# Variants of a minibinder against CcmA

The target is the cell shape determination protein CcmA from Cohnella.

Target sequence: MAEEIRRDLRMIGETSSNGGQFRHVRIVGESVLSSDVDCLKLHCTGELDINGDLKVGGLRLTGECEVKGNLDATKIGGRGEISILAGARLEEVKFTGNIDVKGDCEVGSYRGSGAFTVGGLLSAEILEITMYGPCNAKELGGGTLKIKRSRSAIFSNLIRSKHATVLNTELIEGDSIDIEHTVANVVRGNRVKVGAGCDIDRVEYRGTLQIHKSAIVREQIKL

Starting binder sequence: GWYLFYASQILEEYFKAKEKREKFLRGEPEEEDKDTTDKEHKAMIEAFLKLALKRFLLFLKRQ

Computed backbone of the complex, before any changes:
Amino acid sequence: MAEEIRRDLRMIGETSSNGGQFRHVRIVGESVLSSDVDCLKLHCTGELDINGDLKVGGLRLTGECEVKGNLDATKIGGRGEISILAGARLEEVKFTGNIDVKGDCEVGSYRGSGAFTVGGLLSAEILEITMYGPCNAKELGGGTLKIKRSRSAIFSNLIRSKHATVLNTELIEGDSIDIEHTVANVVRGNRVKVGAGCDIDRVEYRGTLQIHKSAIVREQIKL
Amino acid sequence: GWYLFYASQILEEYFKAKEKREKFLRGEPEEEDKDTTDKEHKAMIEAFLKLALKRFLLFLKRQ
Repeated sequence: MAEEIRRDLRMIGETSSNGGQFRHVRIVGESVLSSDVDCLKLHCTGELDINGDLKVGGLRLTGECEVKGNLDATKIGGRGEISILAGARLEEVKFTGNIDVKGDCEVGSYRGSGAFTVGGLLSAEILEITMYGPCNAKELGGGTLKIKRSRSAIFSNLIRSKHATVLNTELIEGDSIDIEHTVANVVRGNRVKVGAGCDIDRVEYRGTLQIHKSAIVREQIKL
Repeated sequence: GWYLFYASQILEEYFKAKEKREKFLRGEPEEEDKDTTDKEHKAMIEAFLKLALKRFLLFLKRQ
């Protein structure tokens, strides 16, 4: 394929620049990119605001990043917080911390420790989350969904995080569902495992259903 | 709760950044930092400190 000419961008300290098409972007400190950004790699240490859409091959973050528009990313890694004020389309996410998407979020694989909030539908082929804080989505769908509370919840509970370490959603629909500490109206799937701390109005399952003795499931229907 | 967990993660990064700069100042930078300037080391330390303080202040506000 034709290769576009791209230059590198380094923003060190408290800086501001226009958006554009870049090859490698390195940010250290507090920076603002004032318009749409399309780059192959973005490595941010500190705080970054993008006042537009972001399209990125690999995003490596240690700190905080806010994208005012949509995020399209092939790979996301690191720790901290990512806030996307519109929608997100991601292929591979390995992240420690919080990801907040105001719109819909489509992801190939999301393996993480921390929390997430998705304003609309979170669709994931593979979702493996260890919760350290509140997780929310209007609806959650996909292939393999594994959402568990952290074994380090003692640290979180000592700091009053137990109220916040719950997944809340209206609907979970997937092939393989393995959840803990989840409040939902409907959970629908083929192989469904309802773990400790769950409170679910209705489970609809095609293959198998396992329910932990501490879980509340008000109605179960085999399809 | 969540704010303190996040702040502790950033504080860990802060101490790592300080250690990396100390190695740099001794003339023994880590391999990944071989092209890193002292300005960049200082910027990383400052960024993590600001982030940690911001989150700690948010925690105090929520008390």

All structures and binding effects described here are computed estimates, which only experiments could confirm.

1. The double mutation W2N/Y6M is predicted to strengthen binding relative to the starting binder. In the binder's N-terminal loop, W2 spreads over target G97, N98, G114, A115, Y132 and G133, whereas the smaller N2 hydrogen-bonds to target N98. In helix 1, replacing Y6 removes a hydrogen bond to target E64, but methionine keeps the contact with G80 and reaches G97 and N98. Its flexible chain may fill some of the space that tryptophan vacates, although the two effects cannot be separated. This design becomes the parent.

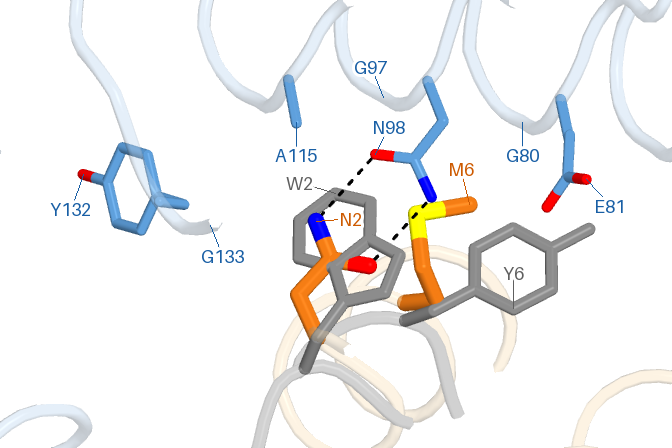
W2N/Y6M near target G80, G97, N98 and Y132, with old side chains in gray, new ones in orange and target residues in blue. These views use one predicted model apiece and draw its polar contacts as dashes; only those that persist from model to model count as bonds in the text.

2. Q9D/E40W is disfavored by the calculation. In binder helix 1, D9 turns a hydrogen bond with target R79 into a salt bridge but loses contact with T96. In helix 2, W40 lies against target R10, I12, R26 and V28, giving up the salt bridge from E40 to R10. The binder shifts, and its N2 and M6 both lose their hold on target N98. Accommodating these mutations seems to cost contacts elsewhere, and neither is kept.

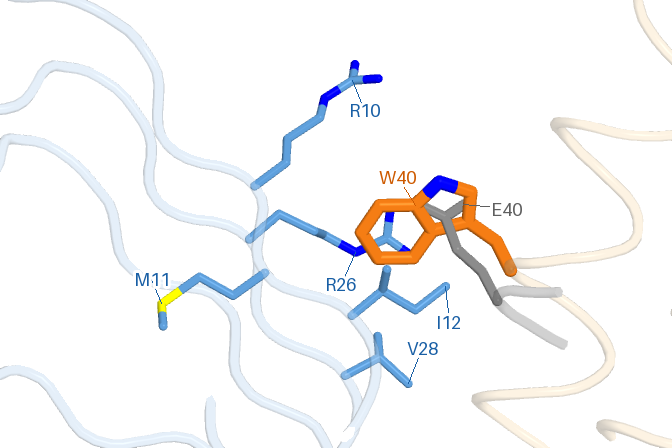
E40W beside target R10, I12, R26 and V28.

3. M6R is predicted to be strongly deleterious. The parent's M6 rests against target G80, G97 and N98, while the arginine variant cannot be placed reliably on the target. A plausible reason is that this glycine-rich patch suits an uncharged side chain and offers too little compensation for stripping water from arginine. The parent retains M6.

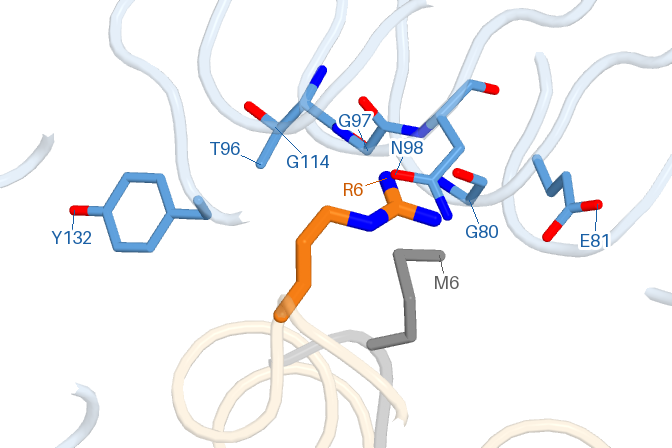
M6R laid onto the parent's pose, near target G80, E81, G97 and N98.

4. K39R is predicted to be neutral. K39, in binder helix 2, only grazes target I12. Arginine makes fuller contact and hydrogen-bonds to that residue's backbone, while binder A43 gains contact with target V28. At the edge of an interface, a new hydrogen bond may do little more than replace one with water. The mutation is not carried forward.

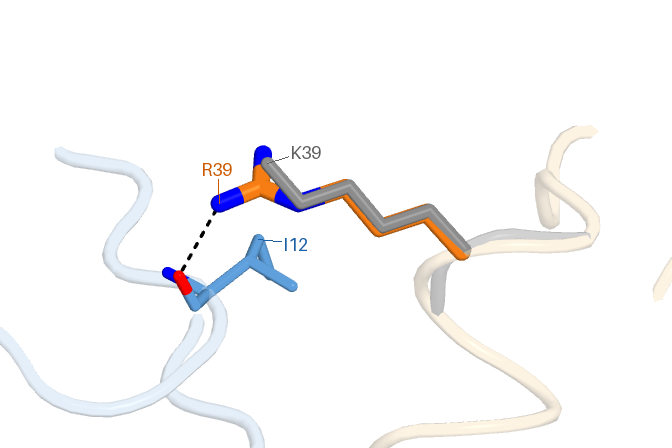
K39R next to target I12.

5. K39W/F59Y is expected to hurt binding badly. Both positions lie in binder helix 2, where K39 brushes target I12 and F59 has no consistent partner on the target. The calculation finds no dependable binding arrangement for the variant. The parent's sparse contacts here do not explain so large a loss or show which mutation causes it, and both are discarded.

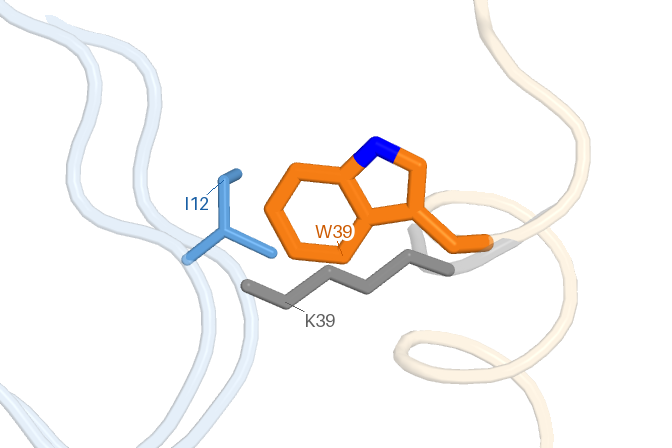
K39W next to target I12.

6. The calculation strongly favors Q9I. Binder Q9 hydrogen-bonds to target R79 and touches T96, whereas isoleucine makes nonpolar contact with both. The arginine stem and the threonine methyl group probably offer a small hydrophobic surface, a reminder that polar residues can be good packing partners. Elsewhere, binder N2 and A43 gain contact with target G133 and V28, respectively. The improvement comes even though binder E13 loses its packing against target R79 and binder E46 approaches the like-charged target E14. Q9I joins the parent.

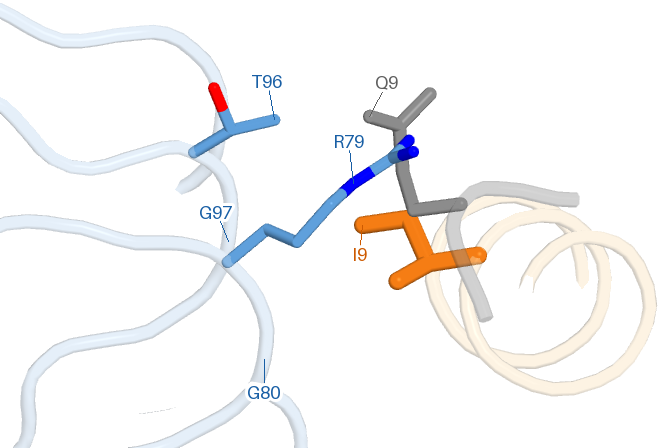
Q9I among target R79, G80, T96 and G97.

7. With K50H, predicted binding is essentially unchanged. K50, in binder helix 2, forms salt bridges with target E14 and E30. Histidine stays against target E30 and hydrogen-bonds to it and to E47. This acidic patch appears to accept either set of polar interactions about equally well, and the parent keeps K50.

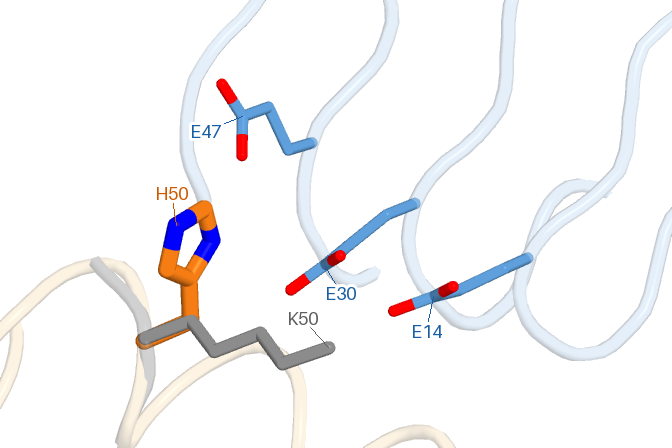
K50H facing target E14, E30 and E47.

8. F5L/A43E is predicted to weaken binding greatly. In the parent, F5 of helix 1 nestles against target S113, G114, Y132 and F155, and A43 of helix 2 meets target V28. The variant has no trustworthy modelled position on the target. Leucine may cover the aromatic patch less well, and glutamate would put a larger, charged group beside a nonpolar valine. Either or both could be responsible, and neither is adopted.

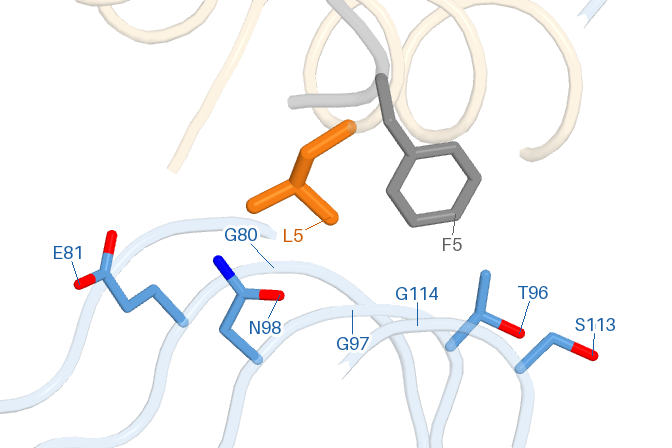
F5L with target T96, G97, N98, S113 and G114.

9. F5Y/A43N is heavily disfavored by the calculation. Again the placement of the binder is uncertain, so only the parent's contacts offer clues. Tyrosine preserves the ring near target Y132 and F155 but adds a hydroxyl that may lack a partner, while asparagine brings bulk and polarity toward target V28. Because this design and the previous one alter both positions, neither reveals which is the sensitive one. Binder F5 and A43 stay.

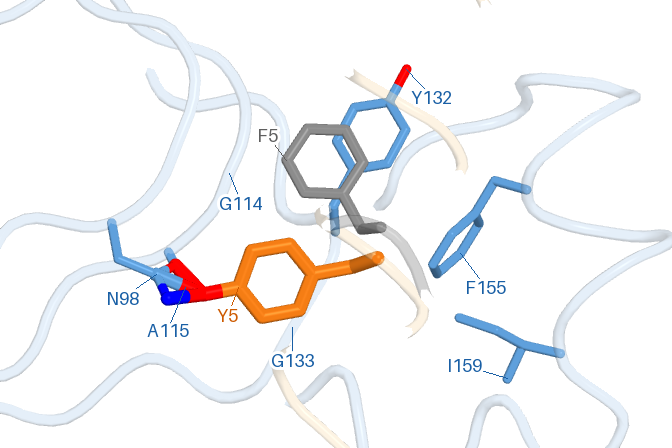
F5Y near target G114, Y132, G133 and F155.

10. F48T is predicted to be beneficial. F48, in binder helix 2, presses against target T45 and T62, which threonine scarcely reaches. In helix 1, binder I9 gains a backbone hydrogen bond to target R79, and binder E13 settles against that arginine again. The like-charge pairing of binder E46 with target E14 disappears, as do the contacts of binder N2 and A47 with target G133 and G29. Removing the bulky ring may let the helices seat more comfortably. This design is the new parent.

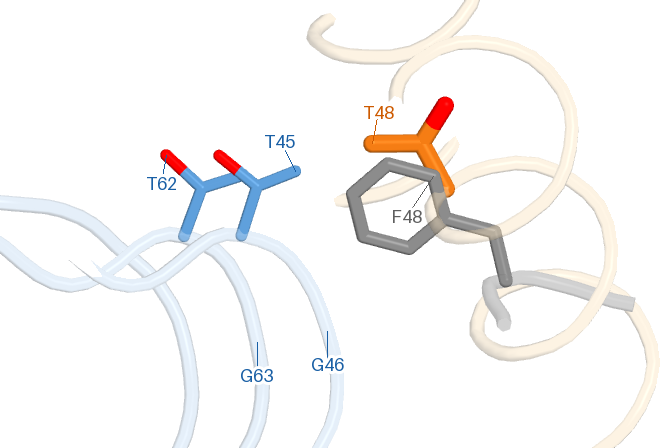
F48T opposite target T45, G46, T62 and G63.

11. I9Y/R55S is predicted to be severely deleterious. Binder Y9 still touches target R79 but loses the backbone hydrogen bond and the contact with T96. In helix 2, the short, neutral S55 cannot replace the salt bridges from R55 to target E64 and E81. The binder moves, and its N2 leaves target N98 for Y132 and F155. Lost charge pairing and an oversized side chain at position 9 could both contribute. The parent is unchanged.

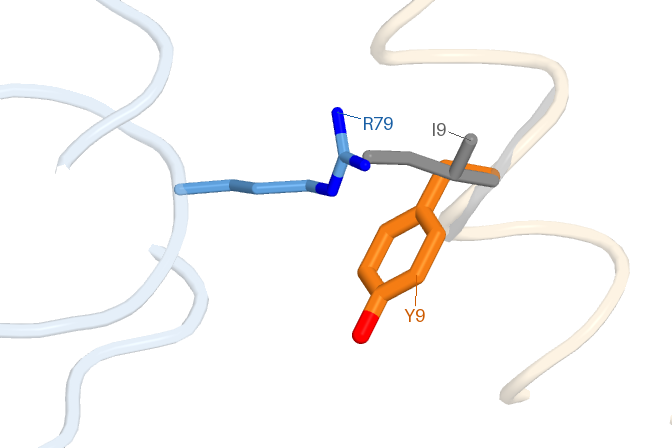
I9Y beside target R79, with the parent binder laid onto the variant's pose.

12. S8I/I10F is expected to help binding. Both mutations are in binder helix 1. I8 touches target F155, as serine does, but offers the ring a more hydrophobic surface. Where I10 only skims target G63, R79 and G80, F10 rests against the two glycines, whose lack of side chains leaves backbone open to a flat ring. Binder K50 also gains a salt bridge to target E30, while some contacts are lost, including the backbone hydrogen bond of binder I9. The credit belongs to the pair, and both enter the parent.

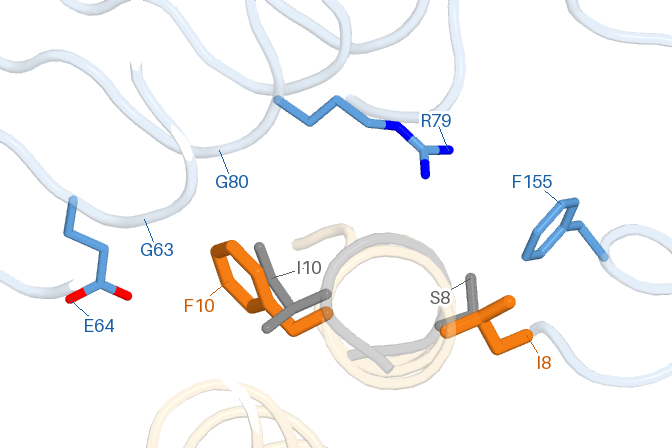
S8I/I10F with target G63, R79, G80 and F155.

13. The calculation neither favors nor disfavors F10Y/K39Q. Binder Y10 stays against target G63 and G80 and adds hydrogen bonds to E64 and the G63 backbone. Binder Q39, like lysine, hardly reaches target I12. The new hydrogen bonds may just repay the cost of taking the hydroxyl out of water, though the two mutations could also offset each other. Neither is retained.

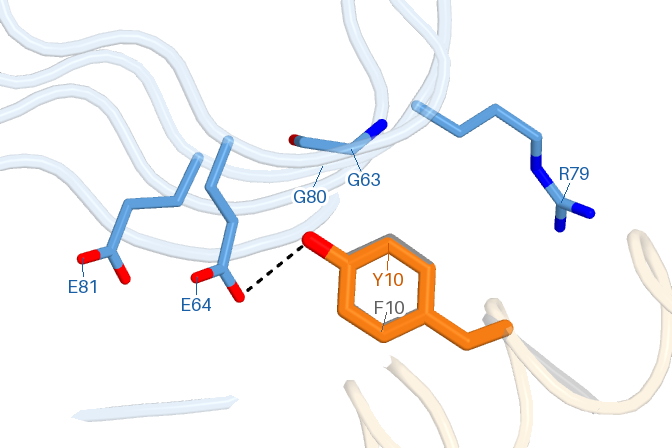
F10Y near target G63, E64 and G80.

14. L51F is predicted to weaken binding. At this position in binder helix 2, leucine and phenylalanine both touch target G46, E47, G63 and E64, so the ring finds no new partner. Binder K54 loses its salt bridge to target E47, and binder A43 leaves target V28. Target R60 gains a salt bridge with binder E32 but also comes near the positive binder K20. The extra bulk probably disturbs the seating of the helix, and L51 is kept.

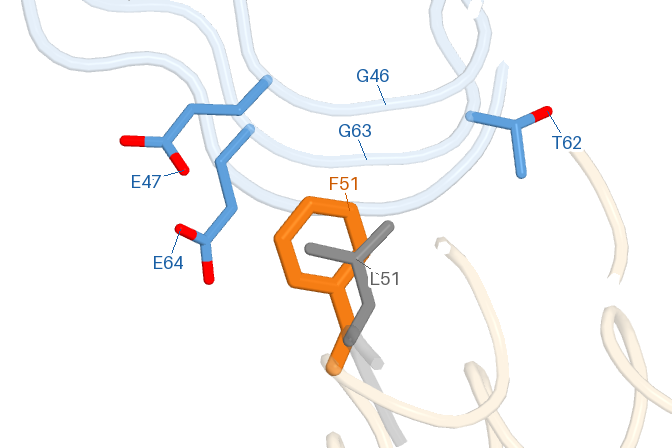
L51F against target G46, E47, G63 and E64.

15. I9P is expected to hurt binding severely. Binder P9 keeps contact with target R79 but not T96. Proline lacks a backbone amide hydrogen and probably distorts helix 1, which fits the rearrangement around it: binder M6 trades target G97 for R79, and binder I8 loses target F155. The parent keeps I9.

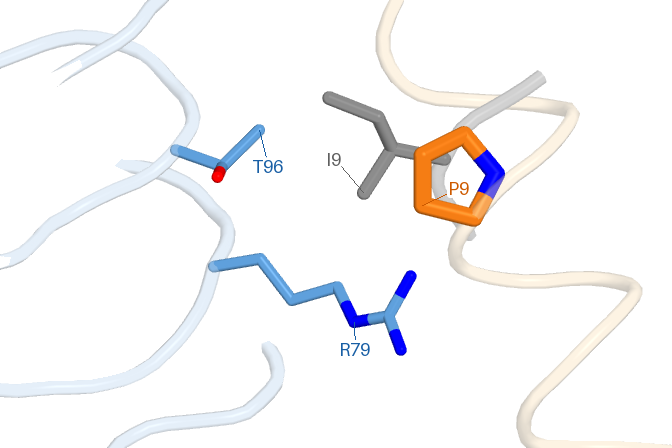
I9P beside target R79 and T96.

The best design overall is design 12, which carries W2N/Y6M/S8I/Q9I/I10F/F48T. Its interface is modelled with confidence, and it is predicted to bind far better than the starting binder.

Final sequence: GNYLFMAIIFLEEYFKAKEKREKFLRGEPEEEDKDTTDKEHKAMIEATLKLALKRFLLFLKRQ

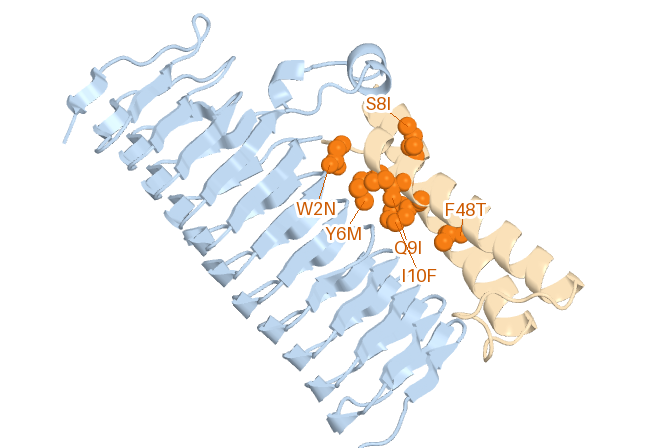
The final complex, with CcmA in pale blue, the binder in pale orange and the side chains that differ from the start as orange spheres.

Against CcmA, the predictions favor a largely nonpolar face on binder helix 1. It places F5 and I8 by target F155, M6 over target G80 and G97, and phenylalanine or tyrosine at position 10 over target G63 and G80. The clearest single preference is for binder I9 against target R79 and T96. In helix 2, the favored design has a small A43 at target V28, M44 at target V28 and T45, and threonine and leucine rather than phenylalanine at positions 48 and 51.

Polar contacts surround these residues in the model: binder N2 pairs with target N98, E12 and E13 with target R79, and E40 with target R10, while the positive K50, K54 and R55 meet the target's acidic E30, E47, E64 and E81. Extra hydrogen bonds from binder positions 10 and 39 bring no evident gain. The predictions disfavor arginine at position 6 and proline at position 9. On the weaker evidence of paired mutations, they also discourage aspartate or tyrosine at 9, the K39W/F59Y combination, replacing F5 and A43, and giving up the salt bridges of E40 or R55.